Designing a minibinder against a LuxR-type helix-turn-helix protein

The target is an HTH luxR-type domain-containing protein from Rhodobacterales, possibly a single domain of it: MLKADIDQLGVIANLLALYTAPPTPERPEGKVPLLYDFLTSRERDVLTALAKGMHNSEIAHELGITEVTVRMHTTGARKKMGATTRAQAIALALKRGLITV

The starting binder is an 82-residue minibinder with two helices: HKEDLEELKKIIKKVKRSKNRIKERIEELKKEKKEAKKNGDDEEIEEAEEELEDAKFFLKIAKKLLKILRKIEKRIEEEMKQ

A model of the two together, with the target as the first chain:
Amino acid sequence: MLKADIDQLGVIANLLALYTAPPTPERPEGKVPLLYDFLTSRERDVLTALAKGMHNSEIAHELGITEVTVRMHTTGARKKMGATTRAQAIALALKRGLITV
Amino acid sequence: HKEDLEELKKIIKKVKRSKNRIKERIEELKKEKKEAKKNGDDEEIEEAEEELEDAKFFLKIAKKLLKILRKIEKRIEEEMKQ
Repeated sequence: MLKADIDQLGVIANLLALYTAPPTPERPEGKVPLLYDFLTSRERDVLTALAKGMHNSEIAHELGITEVTVRMHTTGARKKMGATTRAQAIALALKRGLITV
Repeated sequence: HKEDLEELKKIIKKVKRSKNRIKERIEELKKEKKEAKKNGDDEEIEEAEEELEDAKFFLKIAKKLLKILRKIEKRIEEEMKQ
């Protein structure tokens, strides 16, 4: 139950801490459309799985990550694309050719 | 056991702090939503709603994690008595 379980729970706790942390300003932004139009590979993986109709828990199992991490990637992708919902983010990513199903 | 318990206690403290920060963020988002409603800014209202939904999801995770961590802590403490 043991050391490995404690380590996994620690990873989840660190992800929660990242969610609550203020963003580190690397570049103060009014607009940076080209950078925000590019999704990370994990963000693409998560959006692709969502577009296929997978639930967050299924995505977490398939990608070998936690459900918390799935939601962080979904949120990051949505904010980068200016979407207000996950459905809108998926639609925009498909339209822009950033993911395929 | 003793080294594992100390690490677990550190994790519990971290999760408690995160939980409290998420609660504070929820209250801030409720205020932002109220202000957006006063201004009639539909985009700000919807963004605050989305952010609020995410914060509530993470609060649920933090509460569940804390319960799990507390159960493991007590199990380890009982094992150390033997």

The site takes in the target's N-terminal helical stretch from Leu2 to Thr20, the segment from Leu50 to Asn56, helical residues between Val68 and Arg78, and the region from Thr84 to Ile90. All structures and outcomes here are computed, and none comes from an assay. Each design mutates the best binder so far, called the incumbent, and is compared with it. The first incumbent is the starting binder, which has no reliably modelled position on the target.

Design 1. The takeaway for F58H is that predicted binding holds steady. The binder finds no definite placement with either phenylalanine or histidine at this helix 2 position, so the tie says little about which ring suits it. The mutation is dropped.

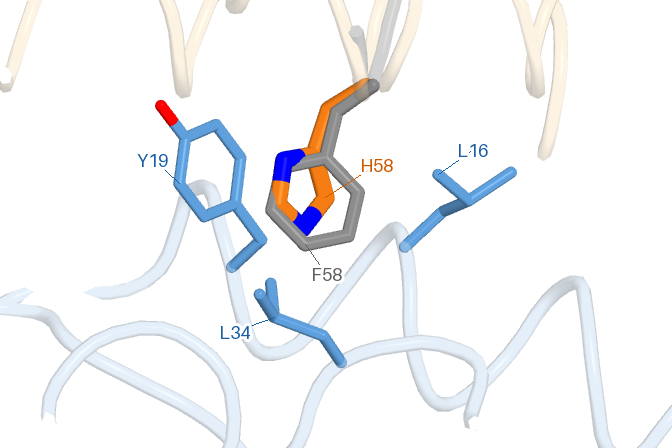
F58H near target Leu16, Tyr19 and Leu34, with the old binder overlaid on the new pose, the old side chain gray, the new one orange and target residues blue. Only one of the repeated predictions is pictured each time, with dashes for its possible hydrogen bonds; the discussion ignores those that don't recur across predictions.

Design 2. Introducing I22F/F57L lowers predicted binding. Helix 1 gains an aromatic ring and helix 2 loses one, but the docking remains uncertain, leaving no contacts to explain the decline. Neither mutation is kept.

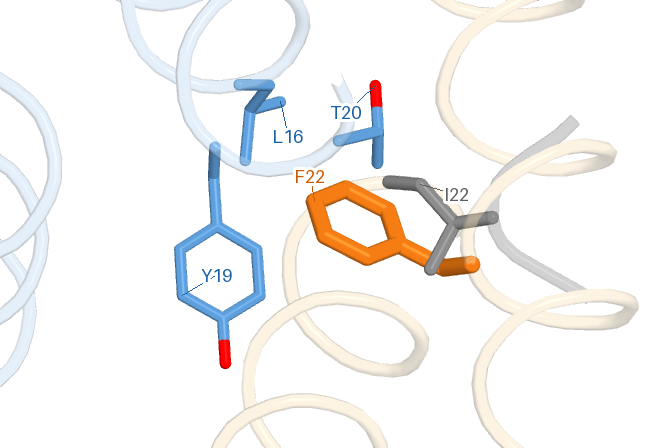
I22F with target Leu16, Tyr19 and Thr20.

Design 3. The binder with E7D/F58L is a weaker predicted hit than the incumbent. An acid in helix 1 is shortened and a ring in helix 2 becomes aliphatic. Again there is no dependable complex to interpret, and the starting binder stays.

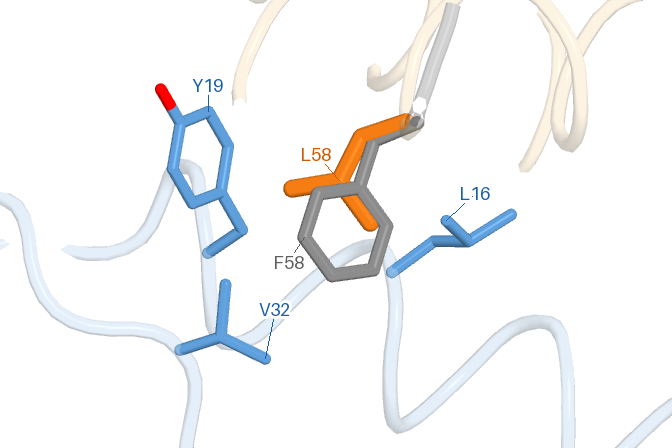
F58L near target Leu16, Tyr19 and Val32, with the old binder overlaid on the new pose.

Design 4. In terms of predicted binding, E47L/E51D makes the binder far superior to the incumbent. A well-defined complex appears, with both new helix 2 residues in contact. Leu47 rests on target Arg86, Ala87 and Ile90, a largely nonpolar patch that plausibly suits leucine better than glutamate. Asp51 lies against target Thr85 and Arg86, forming a salt bridge with the arginine and a hydrogen bond to its backbone. The credit cannot be divided between the mutations, and both pass into the new incumbent.

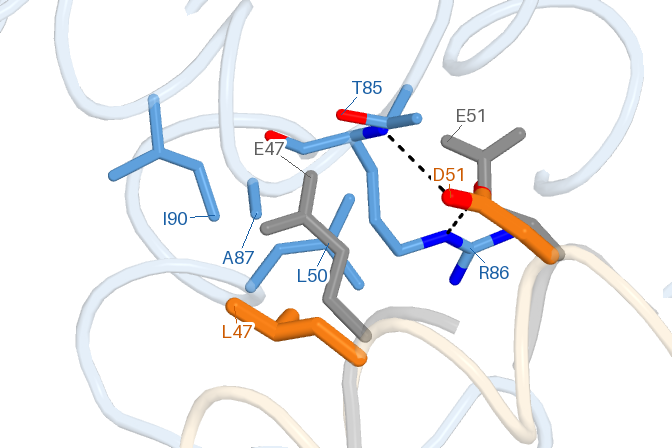
E47L/E51D with target Leu50, Thr85, Arg86, Ala87 and Ile90, the old binder overlaid on the new pose.

Design 5. For E50M, the predicted direction of binding is upward. The binder's Glu50, in helix 2, hydrogen-bonds to target His55 and leans on Arg86. Methionine gives up the bond to His55 but packs against both residues and also reaches the target's Leu50. A flexible nonpolar chain apparently gains more here than the hydrogen bond is worth. This design becomes the incumbent.

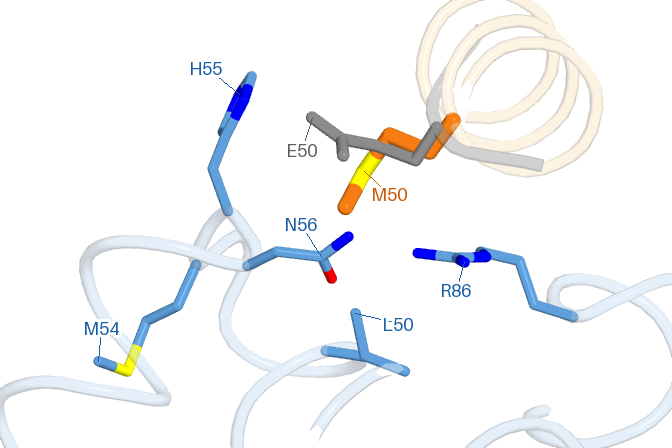
E50M among target Leu50, Met54, His55, Asn56 and Arg86.

Design 6. With D42K/E43F introduced, predicted affinity rises. Both mutations lie in helix 2, where position 42 makes no lasting target contact as either residue. Glu43 only grazes target Ala51, whereas Phe43 covers Ala51 and Gly53, small residues that leave room for a flat ring. That added packing is the likelier cause, although the charge reversal at 42 is not tested separately. The pair is carried forward.

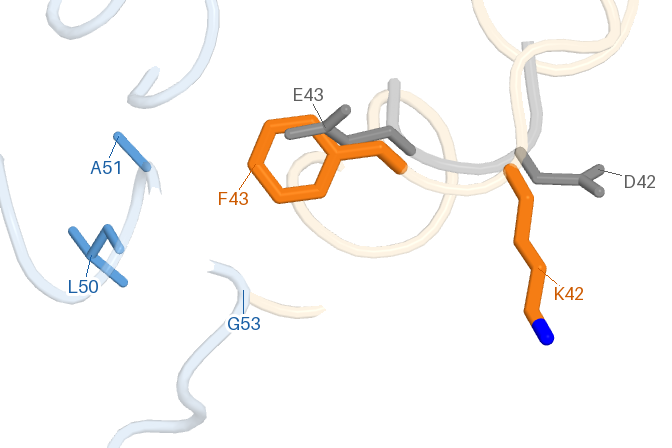
D42K/E43F with target Leu50, Ala51 and Gly53.

Design 7. The result of K74R is that predicted binding stays about level. This helix 2 position keeps its positive charge, and neither side chain engages the target consistently. Design 6 remains the incumbent.

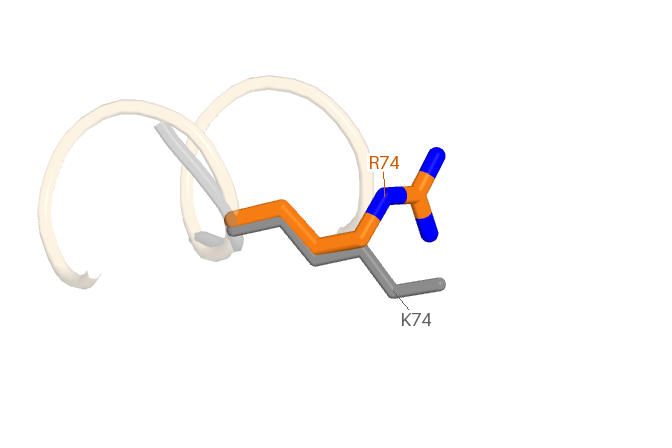
K74R, with no target residue near enough to be drawn.

Design 8. Introducing D51L/D54E sharply lowers predicted binding. In the incumbent, Asp51 pairs with target Arg86, while Asp54, one turn along helix 2, forms salt bridges with Arg71 and Arg86 and a hydrogen bond to Asn56. With one acid removed and the other lengthened, the binder no longer docks convincingly. Disruption of this charged network is a reasonable inference, though either mutation could be responsible. Both are discarded.

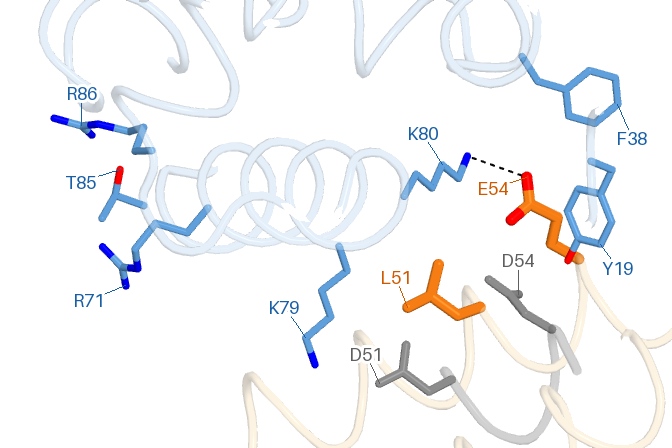
D51L/D54E with target residues including Arg71, Thr85 and Arg86.

Design 9. The binder with D54W/I72V is a far weaker predicted hit, and it too loses its defined placement. Binder Ile72, in helix 2, merely brushes target Leu2 and Leu9, so trimming it seems the smaller disturbance. Tryptophan at 54 puts a bulky neutral ring where a carboxylate links two target arginines, making it the stronger suspect. The incumbent stands.

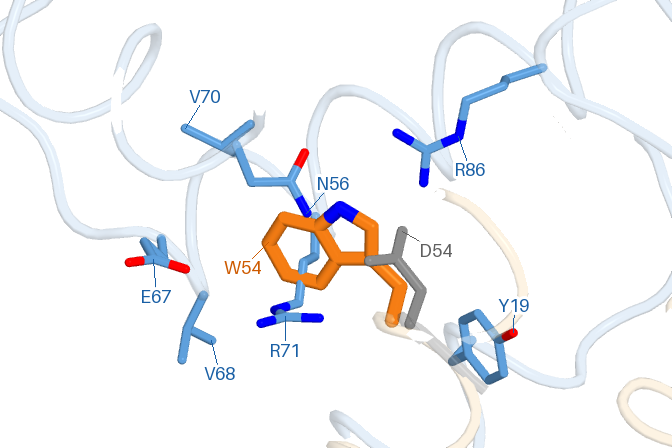
D54W near target Asn56, Arg71 and Arg86, with the variant overlaid on the earlier design's pose.

Design 10. As modelled, R25L/N39A makes the binder inferior to the incumbent. Both sites are in helix 1, and position 39 has no persistent target contact before or after. Arg25 packs against target Tyr19 and hydrogen-bonds to it and to the backbone of Thr84. Leucine retains only the packing. The lost bonds probably outweigh any relief from removing a positive charge near target Arg78. The pair is set aside.

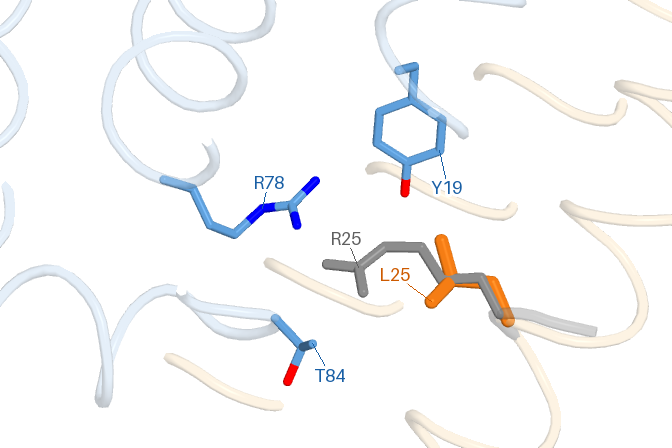
R25L with target Tyr19, Arg78 and Thr84.

Design 11. For K14I/L47Q, the computed trend in binding is downward. In helix 1, Ile14 keeps the lysine's contact with target Ala13 but cannot hydrogen-bond to Asn14. In helix 2, the polar Gln47 holds on to target Ile90 and lets go of Arg86 and Ala87. Binder Phe43 picks up Ile90, while Asp51 slips off target Thr85. Both mutations give something up, so the cost cannot be assigned to one. Neither is retained.

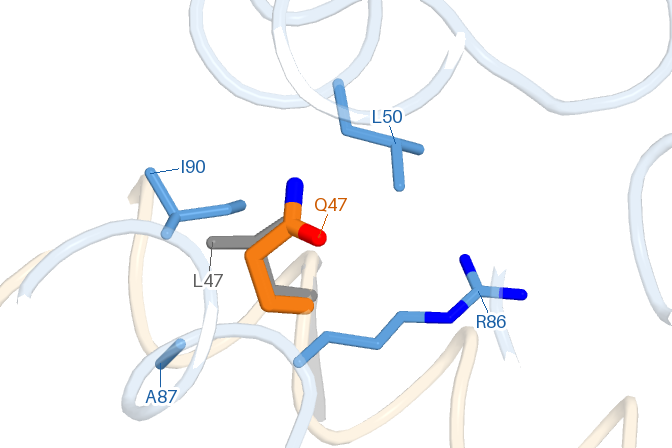
L47Q with target Leu50, Arg86, Ala87 and Ile90.

Design 12. With D51E/L69F introduced, predicted affinity falls steeply. No trustworthy complex remains. Glutamate preserves the charge at 51 but adds a methylene, which may prevent it from meeting both the side chain and the backbone of target Arg86. That reading fits the undocked starting binder, which also has Glu51. However, phenylalanine could also crowd target Leu9, against which Leu69 of helix 2 sits. The incumbent is unchanged.

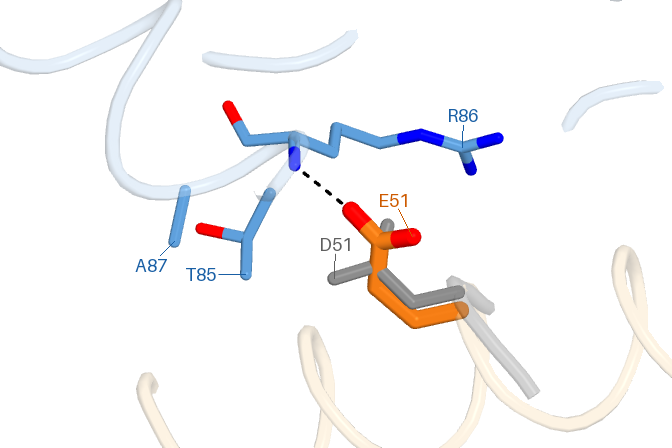
D51E with target Thr85, Arg86 and Ala87.

Design 13. The takeaway for M50Y is that predicted binding deteriorates greatly. Tyrosine still touches target His55 and Arg86, but it loses the contact with the target's Leu50 and the backbone hydrogen bond to Arg86 seen with methionine. Since glutamate also misses that leucine, the position seems to need a chain that is both nonpolar and pliable enough to reach it. Met50 stays.

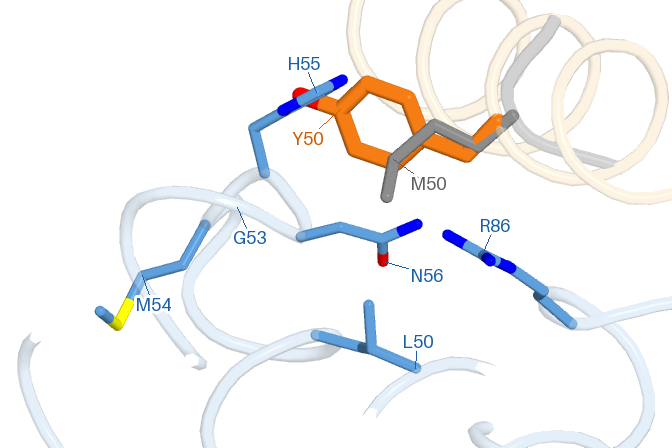
M50Y among target Leu50, Gly53, Met54, His55, Asn56 and Arg86.

Design 14. Introducing A55F lowers predicted binding by a wide margin. Ala55, in helix 2, lightly contacts target Tyr19, whereas the phenylalanine meets Thr20. Binder Phe58 gains contact with Thr20 and Arg25 with Thr84, but helix 1 loses the packing of Arg21 on Thr20, that of Ile22 on Tyr19, and the hydrogen bond from Arg25 to Tyr19. The large ring appears to displace a well-fitted arrangement. Alanine is kept.

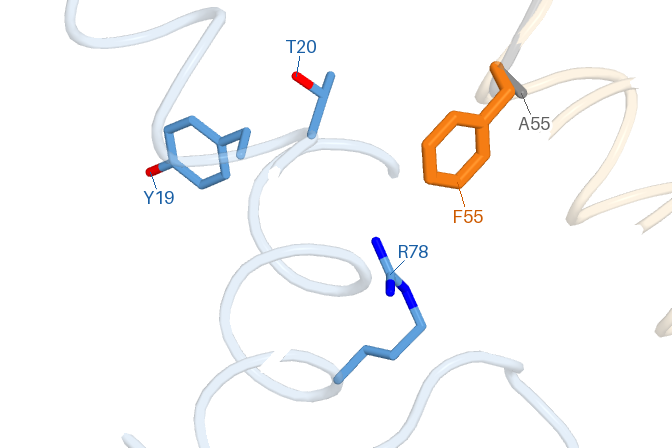
A55F with target Tyr19, Thr20 and Arg78.

Design 15. The binder with F57I/I61L is expected to be a weaker hit than the incumbent. In helix 2, Phe57 lies across target Val68 and Arg71, while the shorter isoleucine scarcely reaches Arg71. Leu61 preserves the contact with target Leu16 and adds Ile12. The missing ring is therefore the more plausible cause. Neither mutation is adopted.

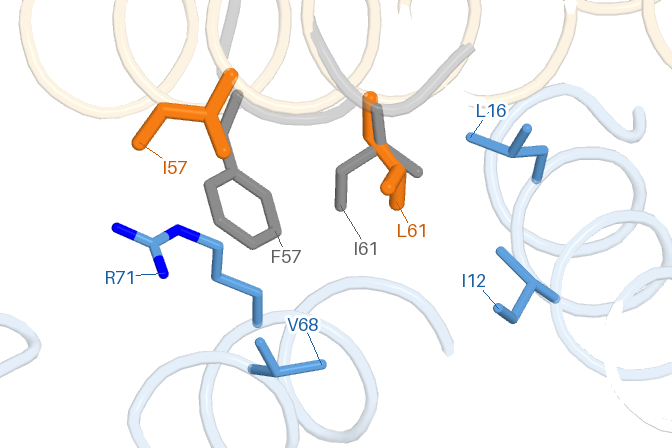
F57I/I61L with target Ile12, Leu16, Val68 and Arg71.

Design 16. In predicted binding, F58L leaves the binder far inferior to the incumbent. Phe58 spans target Leu16, Tyr19, Arg71 and Met72, but leucine reaches only the first two. Binder Ile61 and Ala62 also lose touch with Leu16. Now tested alone in a docked binder, this mutation suggests that the ring both bridges two target helices and keeps its neighbors seated. Phe58 is retained.

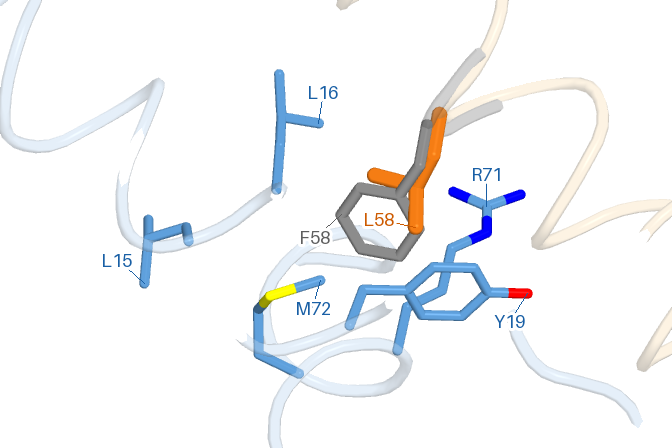
F58L among target Leu15, Leu16, Tyr19, Arg71 and Met72.

Design 17. For D4N/F58A, the predicted direction of binding is steeply downward. Asn4, in helix 1, touches target Ile6 just as the aspartate does. Ala58 keeps only Tyr19, and the binder also loses the hydrogen bond from Asp54 to target Asn56 and the packing of Ala62 on Leu16. Together with design 16, this points to the vacated space at 58 as the main cost. The pair is dropped.

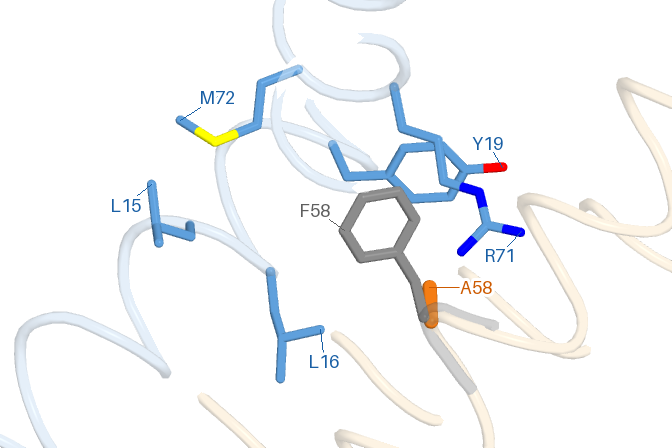
F58A among target Leu15, Leu16, Tyr19, Arg71 and Met72.

Design 18. With E32D/I61L introduced, predicted affinity holds roughly steady. Shortening the helix 1 acid reduces its contact with target Thr85 to a glancing one, and Leu61 again reaches both Ile12 and Leu16. Unless the effects cancel, both are tolerated, which supports F57I as the source of the decline in design 15. The incumbent keeps its place.

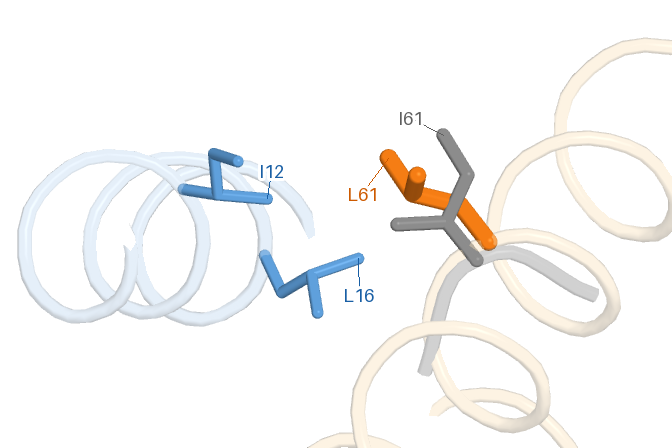
I61L with target Ile12 and Leu16.

The best binder overall is design 6, which carries D42K/E43F/E47L/E50M/E51D, has a confidently modelled interface and is predicted to bind far better than the start: HKEDLEELKKIIKKVKRSKNRIKERIEELKKEKKEAKKNGDKFEIELAEMDLEDAKFFLKIAKKLLKILRKIEKRIEEEMKQ

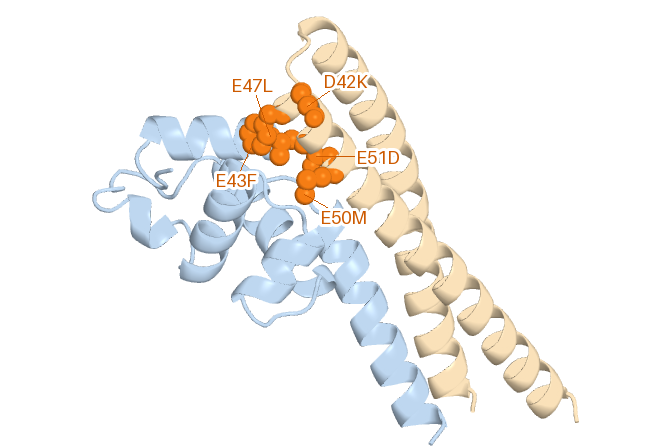
The final complex, with the target pale blue, the binder pale orange and side chains that differ from the start shown as orange spheres.

The predictions favor a binder whose second helix presents short acids flanked by nonpolar side chains. Asp51 and Asp54 engage target Arg86, with Asp54 also reaching Arg71 and Asn56. On one side, Phe43 covers target Ala51 and Gly53, Leu47 meets Ala87 and Ile90, and a flexible Met50 fits against the target's Leu50 and His55. On the other, Phe57 lies on target Val68 and Arg71, and Phe58 spans Leu16, Tyr19, Arg71 and Met72. Helix 1 adds hydrogen bonds from Arg25 to target Tyr19 and Thr84, and from Lys14 to Asn14.

The clearest changes to avoid, each tested alone, are tyrosine at 50, a bulky ring at 55 and leucine at 58. Paired mutations also argue against altering either aspartate, making 47 polar, shrinking 57 or removing the hydrogen-bonding groups at 14 and 25. Conservative changes at binder positions 32, 61 and 74 appear to be tolerated, with no predicted gain.